Student: The target is ferrous iron transport protein A from Micrococcales: MKDLSRVASRLGKRRVPVAARVPRTLDSVAIGEAGVTVSGFRADVAPEIGRRLGDLGFVVGAPVTVVRRAPFSGPVIVDIAGYEIALRVGEARRIVVSEAR

The starting antibody Fv, numbered sequentially along each chain, is: VH: QVQLVQSGAEVKKPGASVKVSCKVSGYSITEYNVHWVRQAPGKGLEWMGGFLPAIDLTIYAQKFQGRVTMTEDTSTDTAYMELSSLRSEDTAVYYCATNETGRRGGNAFDPWGQGTLVTVSS VL: QSVVTQPPSVSAAPGQKVTISCSGSSSFLGYFRVSWYQQLPGTAPKLLIYDNNKRPSGIPDRFSGSKSGTSATLGITGLQTGDEADYYCGTTDYDKNEPVFGGGTKLTVL

Structure prediction before any mutation:
């Protein structure tokens, strides 16, 4: 179901980034924490999964905020560039983030 | 004082396409996520898709995937929604609406354009 | 049709209070924030409530919102004849990751 929401046409200059060796990932971001941007994906992320996440808005430089977390390993609700969506915890663990400049 | 002004009403035959415009004034269109919502006569609101200029991404509603294209022209601050392969059930008022980047209310829409009636009749 | 459910109509006298409910599964209201819209006859929808219970500038405090579990409520006190309109809740469909609206409620002020 979530895979069917991915429709955006993205211009092809974007690289799938290789995560830093000590990555901070989206699943560790505090609820409401400001100034967080996507910096890439973990190195072990399959290219197909990286493309799917990119189609949901997880591209380098995208501003992201964690809105809430459902209990018991339920979904993580995030705002990506002003659009609110849900991620599985495993998906959030794959997204590397950094502080915005 | 952001205003959204839409193109005028259109009458189409089944199988045709329609392209509705939405001019944003008062602010640059790049400061807003522009969404499209339609309302068939006597019916409720139905989200069709939206454009996120900060990351150059369009998200289409699953129902309209393959029939809808949403574009923007930043030089004229105008958004466009094109719906192809029209059917009689596509008769509706089509609204553009914004979600200001940085607004913290989830997927909430404010303001709205005045609406564009598209009538599809055979 | 809509999986986010509202009563089709409600009515009350001027000066009274009315509530309009919005309900769905946890895949809608359990995870996502709720907005409310007023649509006066022949006009575009207008945002009344966002983030479950917040009012945009210019919306009087006789409009209120709340959310509990899988249910949300729009409250309107001091009803006026000008409040006669269709009211929609909005949220997000978890499975599709798309905005979705309730089916709408027609408010009649008698």
């Amino acid at each position: 179901m979530k895979d069917l929401s991915r429709v955006a046409s993205r211009l092809g200059k974007r690289r799938v980034p290789v995560a830093a060796r000590v990555p901070r990932t989206l699943d560790s971001v505090a609820i409401g924490e400001a100034g967080v941007t996507v910096s890439g994906f973990r190195a072990d992320v399959a290219p197909e999964i990286g493309r799917r996440l990119g189609d949901l808005g997880f591209v380098v430089g995208a501003p992201v905020t964690v809105v809430r977390r459902a209990p018991f390993s339920g979904p993580v609700i995030v705002d990506i560039a002003g659009y609110e969506i849900a991620l599985r915890v495993g998906e959030a663990r794959r997204i590397v983030v950094s502080e915005a400049r | 004082q952001v205003q959204l002004v839409q193109s005028g009403a259109e009458v189409k035959k089944p199988g045709a396409s329609v392209k509705v415009s939405c001019k944003v004034s008062g602010y640059s269109i790049t400061e807003y996520n522009v969404h499209w919502v339609r309302q068939a006569p006597g019916k409720g609101l139905e989200w069709m898709g939206g454009f996120l200029p900060a990351i150059d991404l369009t998200i289409y509603a699953q129902k309209f995937q393959g029939r809808v294209t949403m574009t923007e022209d930043t030089s004229t601050d105008t958004a466009y929604m094109e719906l192809s392969s029209l059917r009689s059930e596509d008769t509706a008022v089509y609204y553009c609406a914004t979600n200001e980047t940085g607004r913290r209310g989830g997927n909430a829409f404010d303001p709205w354009g005045q609406g564009t009636l598209v009538t599809v009749s055979s | 049709q809509s999986v986010v459910t509202q009563p089709p109509s409600v009515s009350a006298a001027p000066g009274q209070k009315v509530t309009i409910s919005c309900s769905g599964s946890s895949s809608f209201l359990g995870y996502f924030r709720v907005s409310w819209y007023q649509q006066l006859p022949g006009t575009a929808p207008k945002l009344l409530i966002y983030d479950n219970n917040k009012r945009p500038s210019g919306i009087p405090d006789r409009f209120s919102g709340s959310k509990s579990g899988t249910s949300a409520t729009l409250g309107i006190t001091g009803l006026q004849t000008g409040d006669e309109a269709d009211y929609y809740c909005g949220t997000t469909d978890y499975d599709k990751n798309e905005p979705v609206f309730g089916g709408g409620t027609k408010l009649t002020v008698l």

Where is the site?

Tutor: It spans several target strands, adjoining loops and part of a helix. Every structure and effect here is predicted, with no binding measurements involved.

Student: Each mutant is compared with the reference, the best design so far. True or false: heavy p.Leu52Lys binds less tightly.

Tutor: True, as predicted. Leucine packs against target Tyr83. Lysine keeps that, reaches Ala81 and hydrogen-bonds to the Ile80 backbone, but burying its charge may cost more than these additions repay.

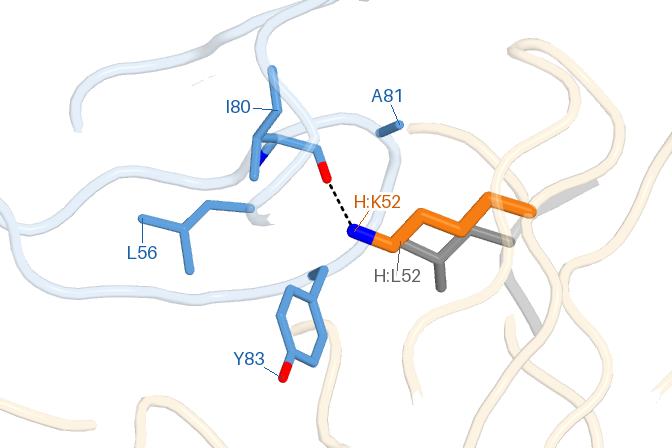
Heavy p.Leu52Lys near target Ile80, Ala81 and Tyr83, with the old side chain gray, the new orange and the target blue. Each close-up shows one of several predicted models, with close polar atoms joined by dashes; only those that persist from model to model count as bonds in the text.

Student: Evaluate the effect of light p.Gly30Asp on affinity.

Tutor: No discernible effect is predicted. Both residues hydrogen-bond to target Arg68 through their backbone, which needs no particular side chain.

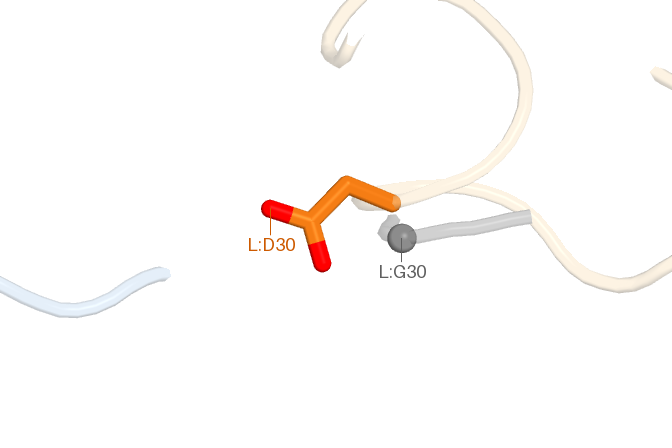
The site of light p.Gly30Asp.

Student: How does light p.Phe32Tyr compare with the reference?

Tutor: It falls far short in predicted affinity. Phenylalanine lies against target Ile77, Glu84, Ile85 and Ala86. Tyrosine keeps only Ile77 and Ala86, and light Gly30 loses its bond to target Arg68. The added hydroxyl probably suits this largely nonpolar patch poorly.

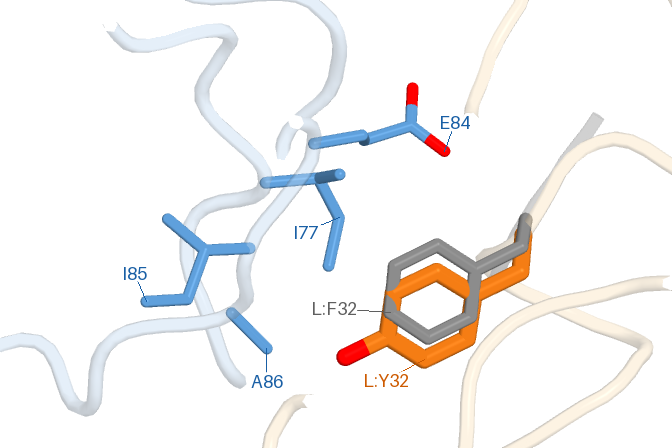
Light p.Phe32Tyr with target Ile77, Glu84, Ile85 and Ala86.

Student: True or false: heavy p.Ile59Ser weakens binding.

Tutor: True, and the predicted loss is large. Isoleucine rests on target Tyr83, and small, polar serine presumably cannot cover that ring. The mutant's placement is too uncertain to describe its contacts.

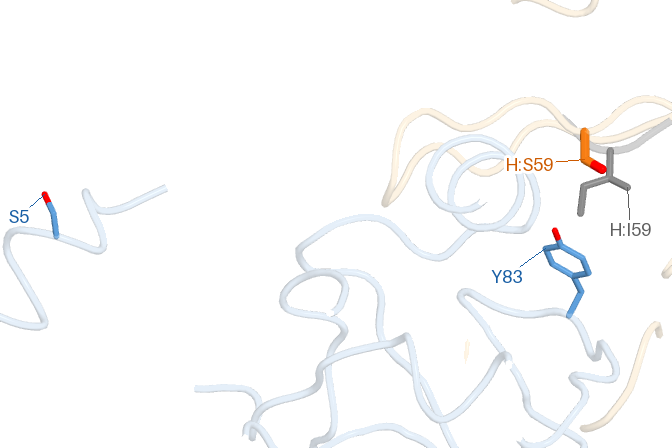
Heavy p.Ile59Ser with target Ser5 and Tyr83.

Student: What does heavy p.Leu57Lys do to affinity?

Tutor: Predicted affinity increases, making this the reference. Leucine only grazes the target, whereas lysine forms a salt bridge with Asp55 and hydrogen-bonds to the Gly54 backbone. A long, positive side chain seems to suit this helix end. Heavy Ile59 also gains contact with target Leu56.

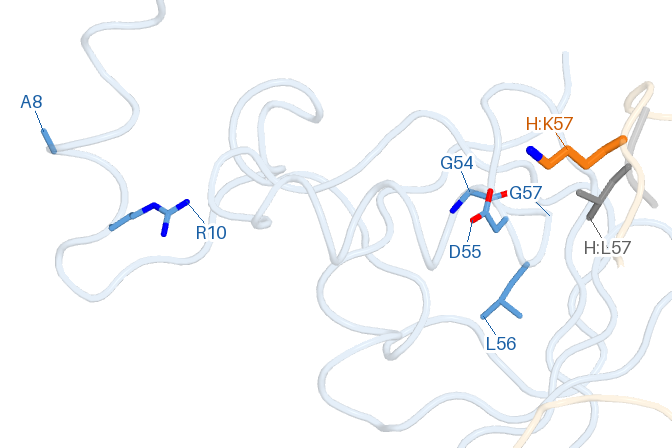
Heavy p.Leu57Lys near target Gly54, Asp55, Leu56 and Gly57.

Student: I would like to know how heavy p.Asn33Ile and p.Asn107Ala with light p.Phe32Arg compare.

Tutor: Modelled binding is far weaker. Heavy Ile33 trades hydrogen bonds to the target's Ala81 and Gly82 backbone for packing on Gly82 and Tyr83. Heavy Ala107 loses the bond to target Glu84, and light Arg32 leaves the nonpolar patch. Any of these could contribute.

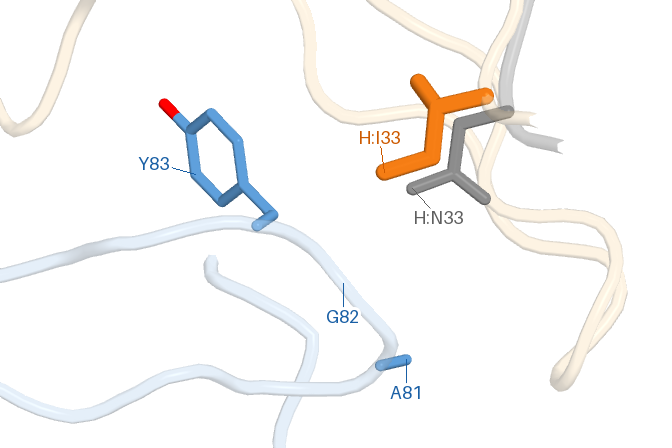
Heavy p.Asn33Ile with target Ala81, Gly82 and Tyr83.

Student: True or false: heavy p.Thr58Ala, p.Asn99Lys and p.Arg104Val together bind less tightly.

Tutor: False; predicted binding is tighter, and all three carry forward. Heavy Asn99 only brushes target Gly82, while lysine bonds to its backbone, contacts Tyr83 and forms a salt bridge with Asp79. Heavy Ala58 gives up a faint contact, heavy Val104 loses arginine's hydrogen bond to target Thr65, and heavy Lys57 exchanges its salt bridge for packing on target Val59. The new charge pair may explain the gain, but no mutant isolates it.

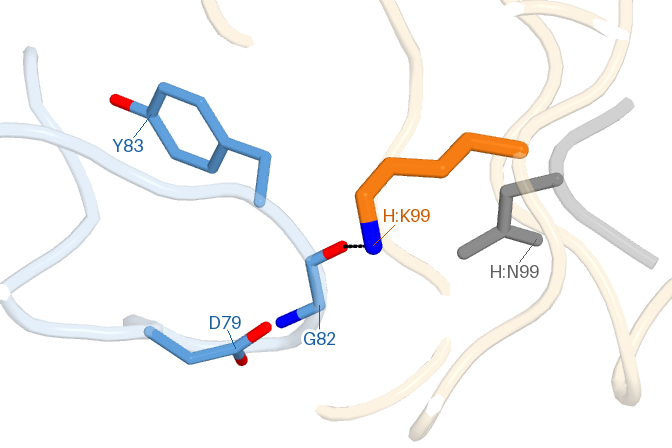
Heavy p.Asn99Lys with target Asp79, Gly82 and Tyr83.

Student: Evaluate heavy p.Thr101Ala.

Tutor: Computed affinity is about unchanged, so the reference stays. Neither side chain touches the target consistently.

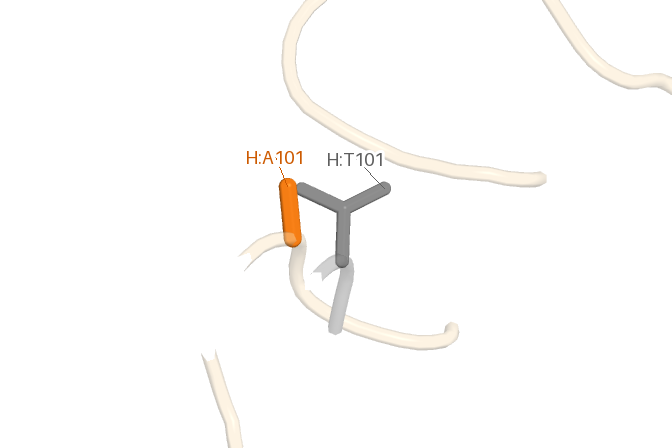
The site of heavy p.Thr101Ala.

Student: How do heavy p.Leu52Gly and p.Ala54Tyr with light p.Tyr31His fare?

Tutor: They fall far below the reference in predicted affinity. Heavy Gly52 gives up leucine's packing on target Ala81 and Tyr83, while heavy Tyr54 merely keeps alanine's contact with target Pro63. Light His31 retains target Arg68 and Ala70 but loses Pro75. Reduced nonpolar packing is a plausible shared cause.

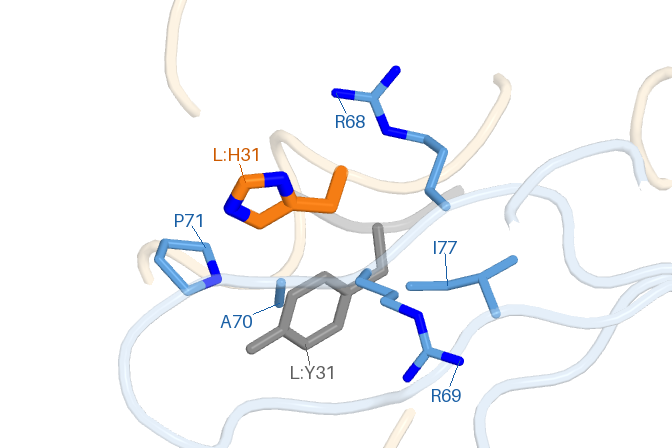
Light p.Tyr31His near target Arg68, Ala70 and Ile77, with the old binder laid onto the new pose.

Student: True or false: heavy p.Leu52Ile binds less tightly.

Tutor: True, the model expects weaker binding. Both isomers contact target Ala81 and Tyr83, but heavy Asn33 loses target Gly82 and heavy Lys99 loses target Tyr83. Branching nearer the backbone may disturb these neighbors.

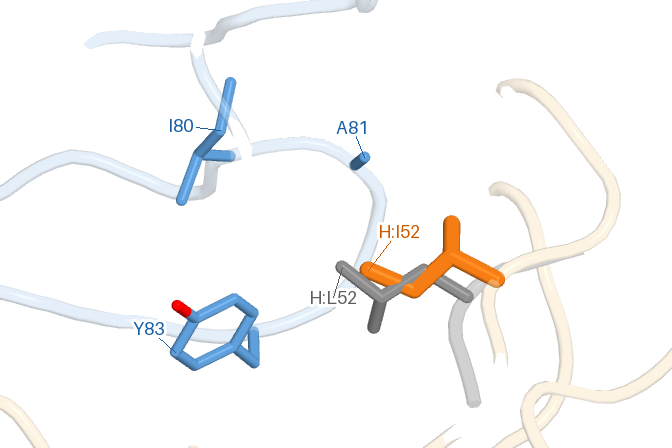
Heavy p.Leu52Ile with target Ile80, Ala81 and Tyr83.

Student: What is the effect of light p.Pro99Ile?

Tutor: None is discernible in predicted affinity, and it is not kept here. Neither residue makes lasting contact with the target.

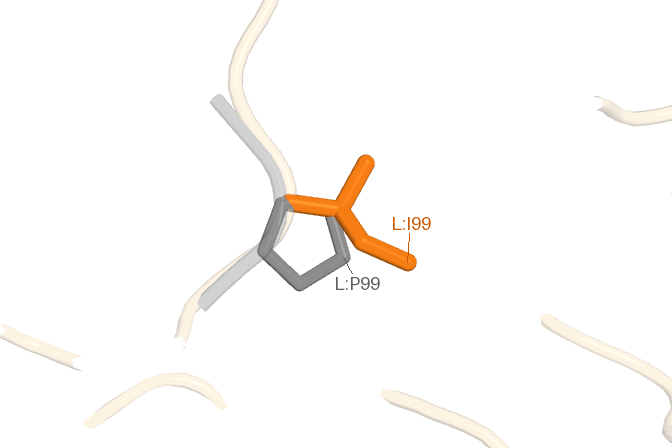
The site of light p.Pro99Ile.

Student: Where do heavy p.Ile55Leu with light p.Tyr31Met and p.Asn97Asp stand?

Tutor: Far behind the reference in predicted binding. Heavy Leu55 and light Met31 preserve their predecessors' contacts. Light Asp97 abandons target Ile85 and the Ala86 backbone for Leu56 and a salt bridge with Arg52. Unlike asparagine, aspartate cannot donate a side-chain hydrogen bond, making it a suspect, though an unproven one.

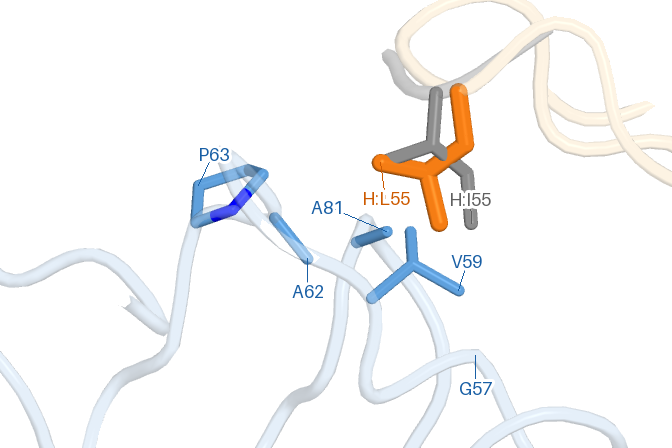
Heavy p.Ile55Leu with target Gly57, Val59, Ala62 and Ala81.

Student: True or false: heavy p.Ile55Thr with light p.Tyr31Phe and p.Phe32Leu binds less tightly.

Tutor: False; predicted binding is roughly equal, so the reference stands. Heavy Thr55 keeps target Val59 and Ala62 but loses Gly57 and Ala81. Light Phe31 exchanges target Arg68 and Pro75 for Pro71, and light Leu32 only skims the patch phenylalanine covers. A new salt bridge from light Asp95 to target Arg88 may compensate.

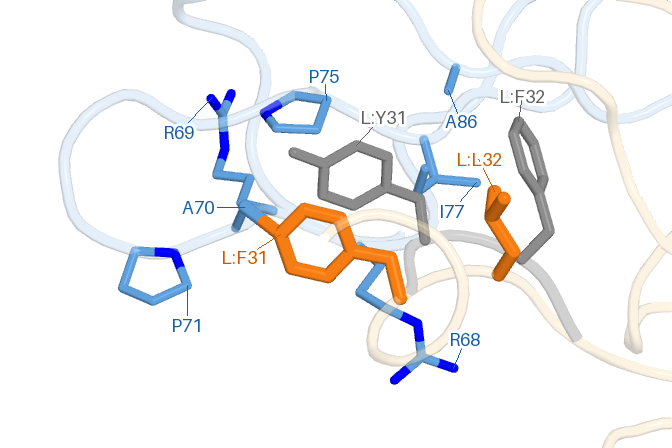
Light p.Tyr31Phe and p.Phe32Leu near target Arg68, Ala70, Pro71, Ile77 and Ala86.

Student: Evaluate heavy p.Thr101Ala and p.Gly102Lys with light p.Pro99Ile.

Tutor: Predicted affinity increases, and this becomes the reference. None of these positions contacts the target firmly, before or after, although heavy Val104 now packs on target Thr65 and Asp79 while a few other contacts lapse. The alanine and isoleucine are each neutral alone, which suggests heavy Lys102 or the combination, perhaps through loop shape. The contacts leave this unresolved.

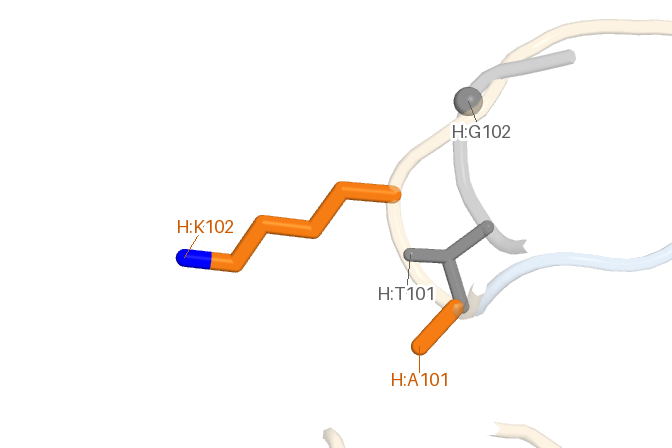
The sites of heavy p.Thr101Ala and p.Gly102Lys.

Student: How do heavy p.Leu52Val, p.Val104Thr and p.Gly105Glu compare?

Tutor: Predicted affinity drops sharply. Heavy Val52 loses target Tyr83, and heavy Thr104 loses target Thr65. Heavy Glu105 makes no stable contact, and may be repelled by target Asp79 and Glu84, which glycine skirts. These effects cannot be separated.

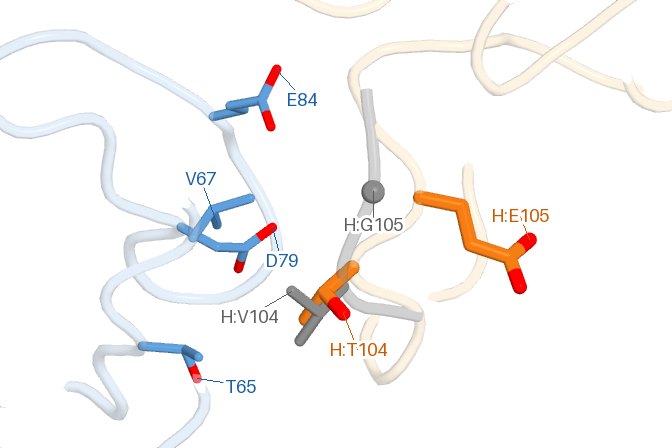
Heavy p.Val104Thr and p.Gly105Glu with target Thr65, Val67, Asp79 and Glu84.

Student: Which design is best overall?

Tutor: The one with heavy p.Leu57Lys, p.Thr58Ala, p.Asn99Lys, p.Thr101Ala, p.Gly102Lys and p.Arg104Val, plus light p.Pro99Ile. It is predicted to bind far more tightly than the start, with a confidently modelled interface: VH: QVQLVQSGAEVKKPGASVKVSCKVSGYSITEYNVHWVRQAPGKGLEWMGGFLPAIDKAIYAQKFQGRVTMTEDTSTDTAYMELSSLRSEDTAVYYCATKEAKRVGGNAFDPWGQGTLVTVSS VL: QSVVTQPPSVSAAPGQKVTISCSGSSSFLGYFRVSWYQQLPGTAPKLLIYDNNKRPSGIPDRFSGSKSGTSATLGITGLQTGDEADYYCGTTDYDKNEIVFGGGTKLTVL

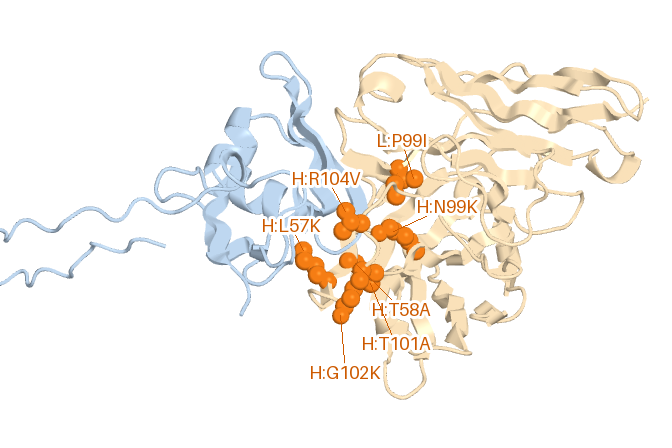
The final complex, with the target pale blue, the binder pale orange and the mutated side chains as orange spheres.

Student: What does this target want from a binder?

Tutor: The predictions favor nonpolar cover for target Tyr83, from heavy Leu52 and Ile59, and for target Ile85 and Ala86, from light Phe32. Heavy Ile55 and light Tyr31 add packing but tolerate some change. Asparagines at heavy 33 and 107 and light 97 hydrogen-bond to the target's backbone, though none is tested alone. Positive side chains meet target acids: heavy Lys99 at Asp79 and light Arg33 at Glu84. Lysine is also favored at heavy 57, although its salt bridge does not persist.

The predictions argue against replacing heavy Leu52, even with isoleucine, putting serine at heavy 59, or adding a hydroxyl to light Phe32. More tentatively, they disfavor acids at light 97 and heavy 105.